The target was an OmpR/PhoB-type domain-containing protein from Chloroflexota.

Target sequence: MMNEKIAKSPLSLRRSKVFTTSDGEVVIDLKRYRVTVRGEIVRLTPMEFRLLSALVRRAGQVVPHKTLLTEVWGPEYVDKTHYLKLYIRYLRRKIEKDPSKPRYILTKWGVGYYFKP

Starting binder sequence: NSDDEDMELLFKVFQKALQRLKSSVEELVELSDDELEEALESFRRSFEKAAKSAAREYNINYKYLEIFLALFYDELDEARDHVKERRAERRRQ

The two are predicted to dock like this:
Amino acid sequence: MMNEKIAKSPLSLRRSKVFTTSDGEVVIDLKRYRVTVRGEIVRLTPMEFRLLSALVRRAGQVVPHKTLLTEVWGPEYVDKTHYLKLYIRYLRRKIEKDPSKPRYILTKWGVGYYFKP
Amino acid sequence: NSDDEDMELLFKVFQKALQRLKSSVEELVELSDDELEEALESFRRSFEKAAKSAAREYNINYKYLEIFLALFYDELDEARDHVKERRAERRRQ
Repeated sequence: MMNEKIAKSPLSLRRSKVFTTSDGEVVIDLKRYRVTVRGEIVRLTPMEFRLLSALVRRAGQVVPHKTLLTEVWGPEYVDKTHYLKLYIRYLRRKIEKDPSKPRYILTKWGVGYYFKP
Repeated sequence: NSDDEDMELLFKVFQKALQRLKSSVEELVELSDDELEEALESFRRSFEKAAKSAAREYNINYKYLEIFLALFYDELDEARDHVKERRAERRRQ
């Protein structure tokens, strides 16, 4: 039986099916495939949600381009970075208050992307 | 051309332009703010010319040209931020 304190353990937060950003504005329900942004439900395509999920499961960690491409699109897409960049652009438009100045879905230029908890 | 061929042709042009931008980072870090903006504008124009030329030569659907222009503009903005962060790190030393 797992006896983890949810509020005090970073690992228990990462095992949760519901993720809430530190500012409380973005709520991601991984089990129900639902995203709420500033109190409103935001509809994501299946591919957009897969990408967001890959980032959120590793919140705070830079996920390399090739890792995201392989996990979301498959190994034959490992070099097709334009698909990844385009879907990051789509996610930002739906989640960020100002997509040109992102707060949650951030770039490590030349390396990959990360989700800021 | 099929949609996949159009995307692949423009992607090759995009990759070449992005690699040139990435390989220039150390030089860009040495520039003043005005010089940096001029250099980034030069990268923008160079990519636009190459992408538009490819689109015309291969009769690529304009929607794909618009997509890659937007993606490259994003790269220039992100490169600017990266360069400014690198410059700030040097000043703290």

All structures and effects on binding here are a model's presumably reasonable guesses, computed rather than measured.

## Candidate 1: D74N

We began with D74N, in the binder's third helix, where the aspartate formed a salt bridge with target R89. Predicted binding was much weaker, and the model could no longer place the binder confidently. Asparagine is nearly the same shape as aspartate but neutral, so the charge was probably what mattered.

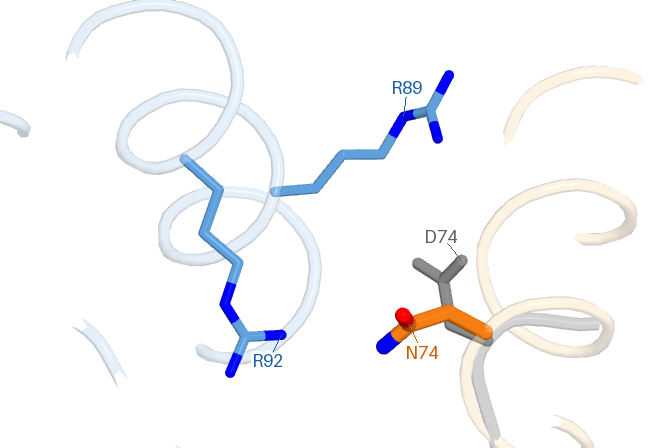
D74N near target R89 and R92, with the old side chain gray, the new one orange and target residues blue. The close-ups each come from a single predicted structure, whose polar contacts are dashed; the text goes by what most predictions agree on, which may be fewer bonds.

## Candidate 2: K52R+D77R+A79G

Next came K52R+D77R+A79G. Neither K52, in the binder's second helix, nor D77, in its third, touched the target consistently, while A79 rested against target W109. The candidate ranked higher and became the running best, carrying all three mutations forward.

R52 still made no lasting contact. R77 lay against target S100 and hydrogen-bonded to its backbone, despite sitting near the like charge of target R92. G79 only grazed W109, but the backbone of binder E75 gained a hydrogen bond to that tryptophan. Either the longer arginine or the roomier glycine could have helped.

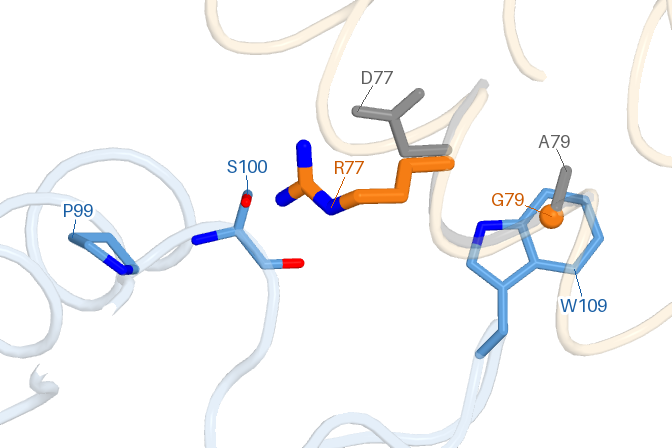
D77R and A79G with target P99, S100 and W109.

## Candidate 3: E57R

E57R reversed a charge in the binder's second helix, at a residue with no regular target contact. It was predicted to be harmless, and the running best stood. The arginine made no contact either, which probably explains the tolerance. Binder I67 lost its contact with target L86, at no apparent cost.

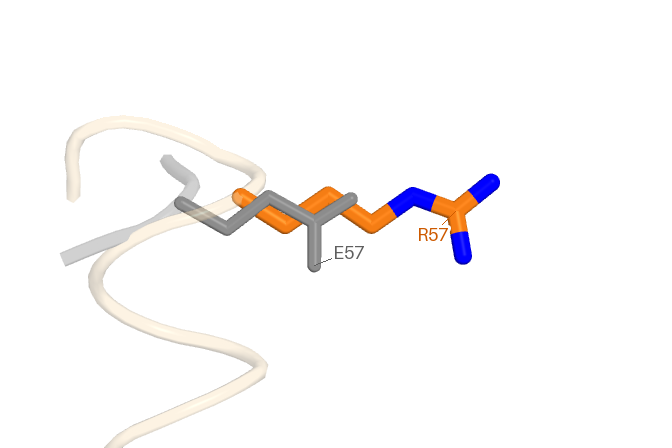
E57R, with no target residue close enough to draw.

## Candidate 4: R77M

R77M replaced the binder arginine that leaned on target S100 and bonded to its backbone. This candidate underperformed in silico and was dropped. Methionine, whose side chain cannot donate that hydrogen bond, found no stable contact. The arginine's grip on the loop seemed worth more than any repulsion from target R92.

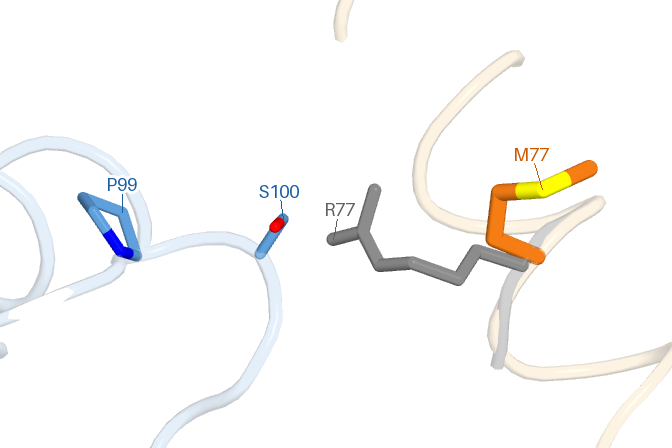
R77M beside target P99 and S100.

## Candidate 5: E75K

Now consider E75K, in the binder's third helix. The glutamate lay against target K85, formed a salt bridge with it, and hydrogen-bonded to target W109. The mutation was predicted to be very harmful and was discarded. No reliable pose emerged, plausibly because one lysine now faced another, turning attraction into repulsion.

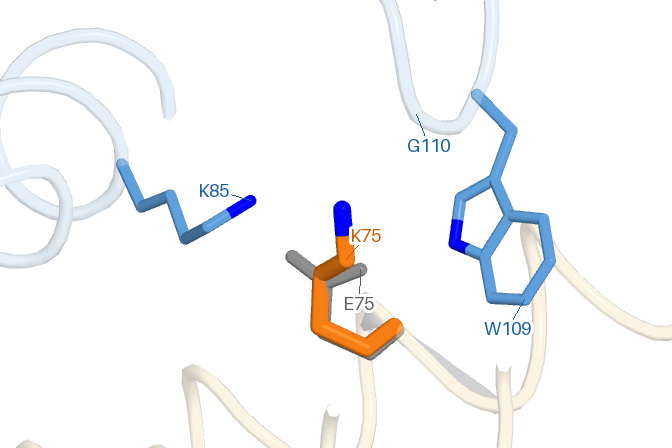
E75K laid onto the earlier pose, with target K85, W109 and G110.

## Candidate 6: M7H+K22T+H82W

In M7H+K22T+H82W, binder M7 had only brushed the target's H82, while binder K22 and the binder's own H82 both pressed against target W109. The combination ranked far lower and was set aside. H7 skimmed target H82 and Y83, and T22 and W82 still met W109, so the contacts did not explain the drop or single out a mutation.

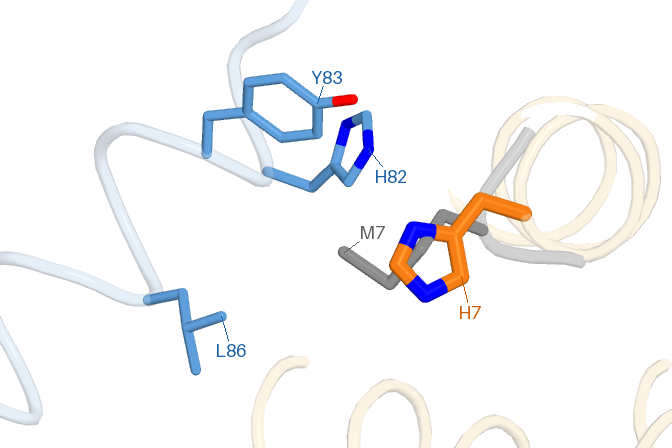
M7H near target H82, Y83 and L86.

## Candidate 7: F68N

F68N put a small polar residue in the binder's third helix, where an aromatic ring had rested on target H82. Predicted binding was about the same, so the running best stayed. N68 made no persistent contact, and binder I67 came away from target L86. Apparently the ring contributed little, although it sat at the interface.

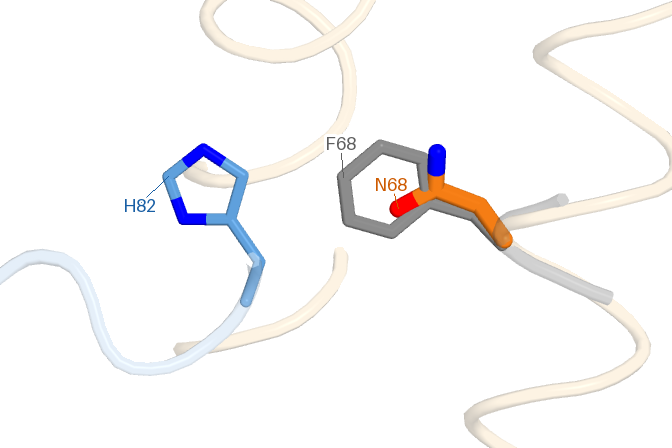
F68N beside target H82.

## Candidate 8: L71H+G79W+H82Y

L71H+G79W+H82Y changed three residues along the binder's third helix. L71 had lain against target K85, G79 had grazed target W109, and binder H82 had nestled against that same tryptophan. The result was a much poorer predicted binder, which was not kept, and its placement was uncertain. Larger rings may have crowded W109, or histidine may have spoiled a hydrophobic contact, but the effects could not be separated.

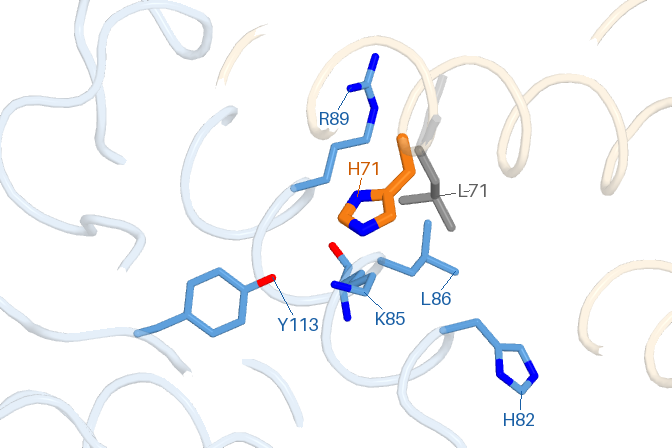
L71H laid onto the earlier pose, with target H82, K85, L86, R89 and Y113.

## Candidate 9: G79I

G79I added a branched side chain where the binder's glycine had scarcely reached target W109. It ranked lower, and glycine stayed. I79 did pack against W109, and binder L71 picked up target L86. However, binder L21 lost its contact with W109, as did the backbone hydrogen bond from binder E75. The extra bulk probably kept the tryptophan from settling among its other partners.

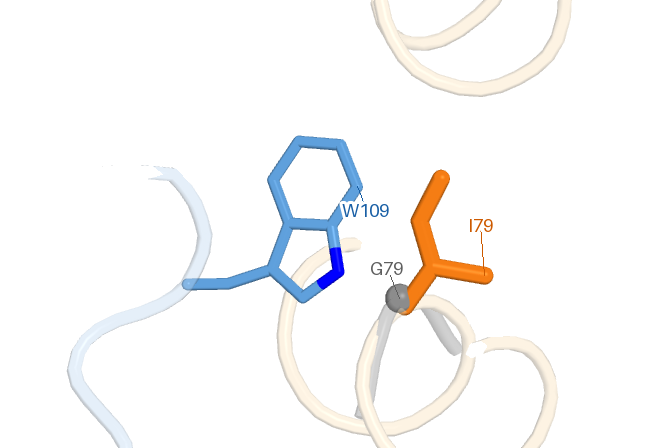
G79I beside target W109.

## Candidate 10: V25F+A70E+D74L

Then we had V25F+A70E+D74L. Binder V25 touched target W109, A70 lightly met target R89, and D74 held the salt bridge to that arginine. This candidate underperformed badly in silico and was dropped, with no dependable pose. Given D74N, losing the aspartate may have been enough. The new glutamate evidently did not rescue the combination, and the phenylalanine's role remained unknown.

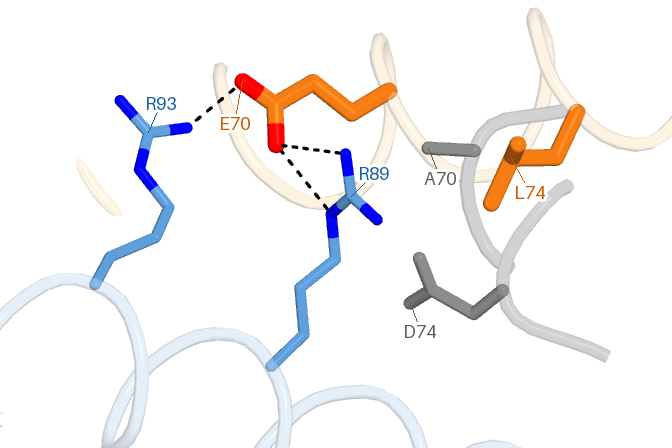
A70E and D74L near target R89 and R93.

## Candidate 11: E78R

E78R altered a well-connected residue in the binder's third helix. The glutamate formed a salt bridge with target R92, hydrogen-bonded to target T107, and lay against T107 and W109. Predicted binding became far weaker, so the glutamate was retained. The model found no convincing arrangement, presumably because an arginine facing R92 both removed the salt bridge and introduced repulsion.

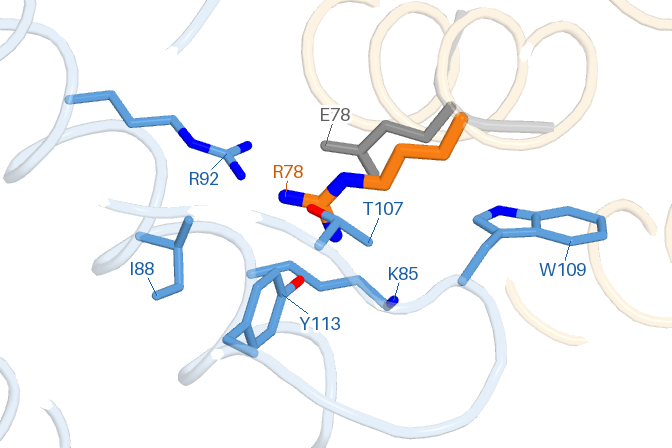
E78R laid onto the earlier pose, with target K85, I88, R92, T107, W109 and Y113.

## Candidate 12: D4G

D4G removed a side chain near the start of the binder's first helix, where aspartate had just brushed target Y83. The ranking was essentially unchanged, and the mutation was not adopted. Glycine made no consistent contact, suggesting that this glancing touch was dispensable.

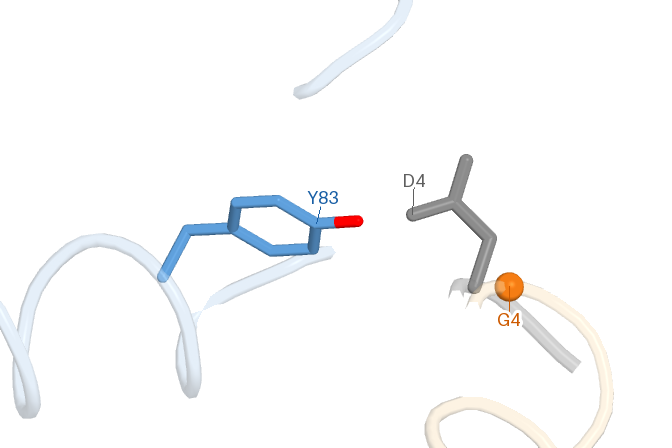
D4G near target Y83.

## Candidate 13: E78L

With E78L, a hydrophobic residue replaced the binder glutamate that paired with target R92, bonded to T107 and touched W109. The model predicted it to be very harmful, and it was rejected.

Leucine still packed against T107 and W109, but the salt bridge and hydrogen bond were gone. Binder I67 also left target L86, and binder E75 lost its packing on K85 and its backbone bond to W109. Together with E78R, this suggested that the site needed an acid, and that filling the space was not enough.

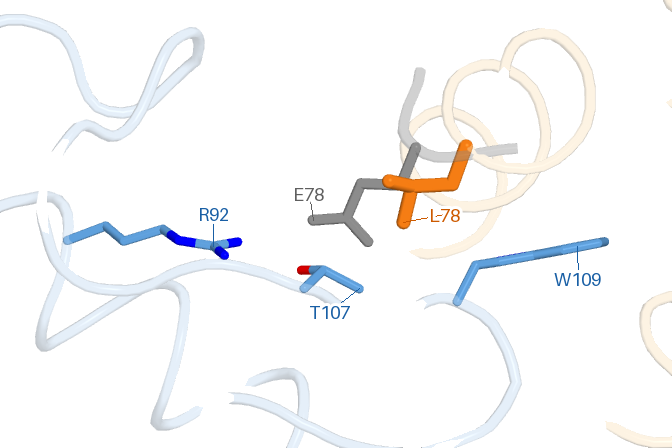
E78L with target R92, T107 and W109.

## Candidate 14: K22M

K22M changed a lysine in the binder's first helix that lay against target W109. The candidate outperformed the running best in silico and took its place. Methionine kept the contact, although binder E75 lost its backbone hydrogen bond to W109. A long, uncharged side chain probably suited the tryptophan ring better, while removing a positive charge near an already basic surface.

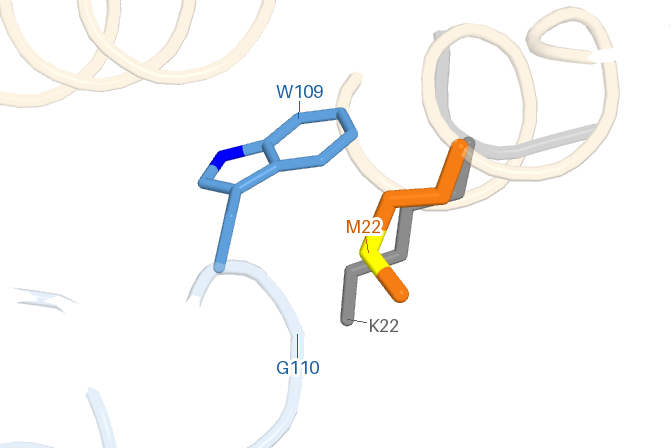
K22M with target W109 and G110.

## Candidate 15: F11Y+F14K+V25I

F11Y+F14K+V25I involved three contacts from the binder's first helix: F11 with target H82, F14 with target K85, and V25 with target W109. This was a far poorer predicted binder, with no trustworthy pose, and it went no further. Placing a lysine beside K85 was a plausible cause, though extra bulk at 11 or 25 could also have contributed.

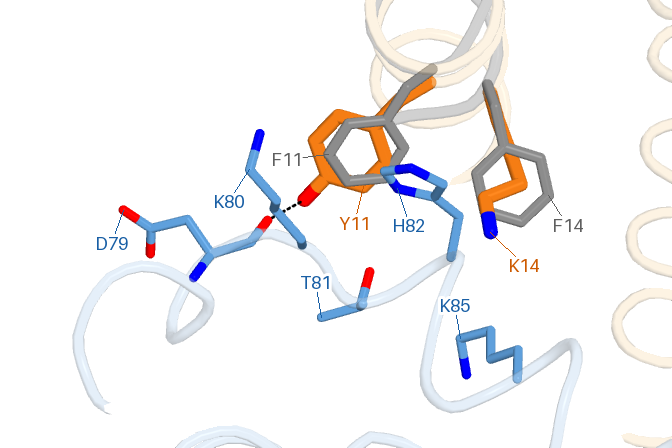
F11Y and F14K near target D79, K80, T81, H82 and K85.

## Candidate 16: F11A

F11A cut the binder phenylalanine resting on target H82 down to a methyl group. It was predicted to be helpful and became the running best. Alanine still touched that histidine, and binder L71 gained contact with target L86. The smaller residue may have let the helices sit more snugly against the target.

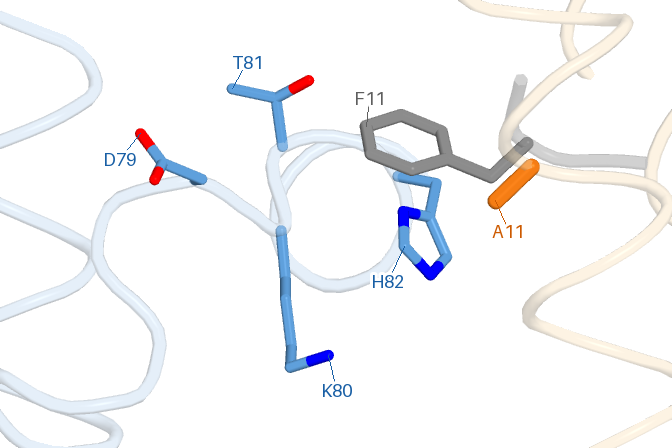
F11A near target D79, K80, T81 and H82.

## What the target wanted

The best design overall carried F11A+K22M+K52R+D77R+A79G. It ranked far higher than the start, and its interface was predicted with confidence.

Final binder sequence: NSDDEDMELLAKVFQKALQRLMSSVEELVELSDDELEEALESFRRSFEKAARSAAREYNINYKYLEIFLALFYDELREGRDHVKERRAERRRQ

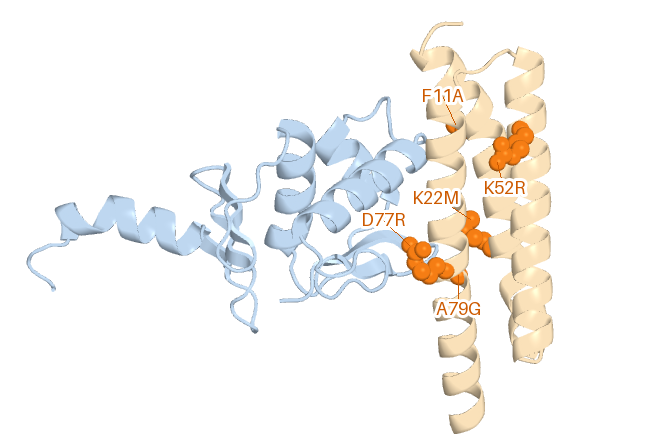
The final complex, with the target pale blue, the binder pale orange and side chains differing from the start as orange spheres.

Above all, the predictions favored three acids on the binder's third helix: D74 facing target R89, E75 facing K85, and E78 facing R92 and T107. Every candidate that neutralized or reversed one of them ranked far lower.

Around target W109, they favored close packing from binder L21, M22, V25 and H82, with methionine preferred to lysine at 22 and glycine to isoleucine at 79. Arginine outdid methionine at binder 77, beside target S100, and alanine outdid phenylalanine at binder 11, beside target H82.

Binder F14 and L71 supplied hydrophobic contacts with target K85, though neither was tested alone. Binder positions 4, 57 and 68 tolerated the mutations tried. What the predictions argued against was giving up any of the three acids or adding bulk at 79, where it could crowd the target's tryptophan.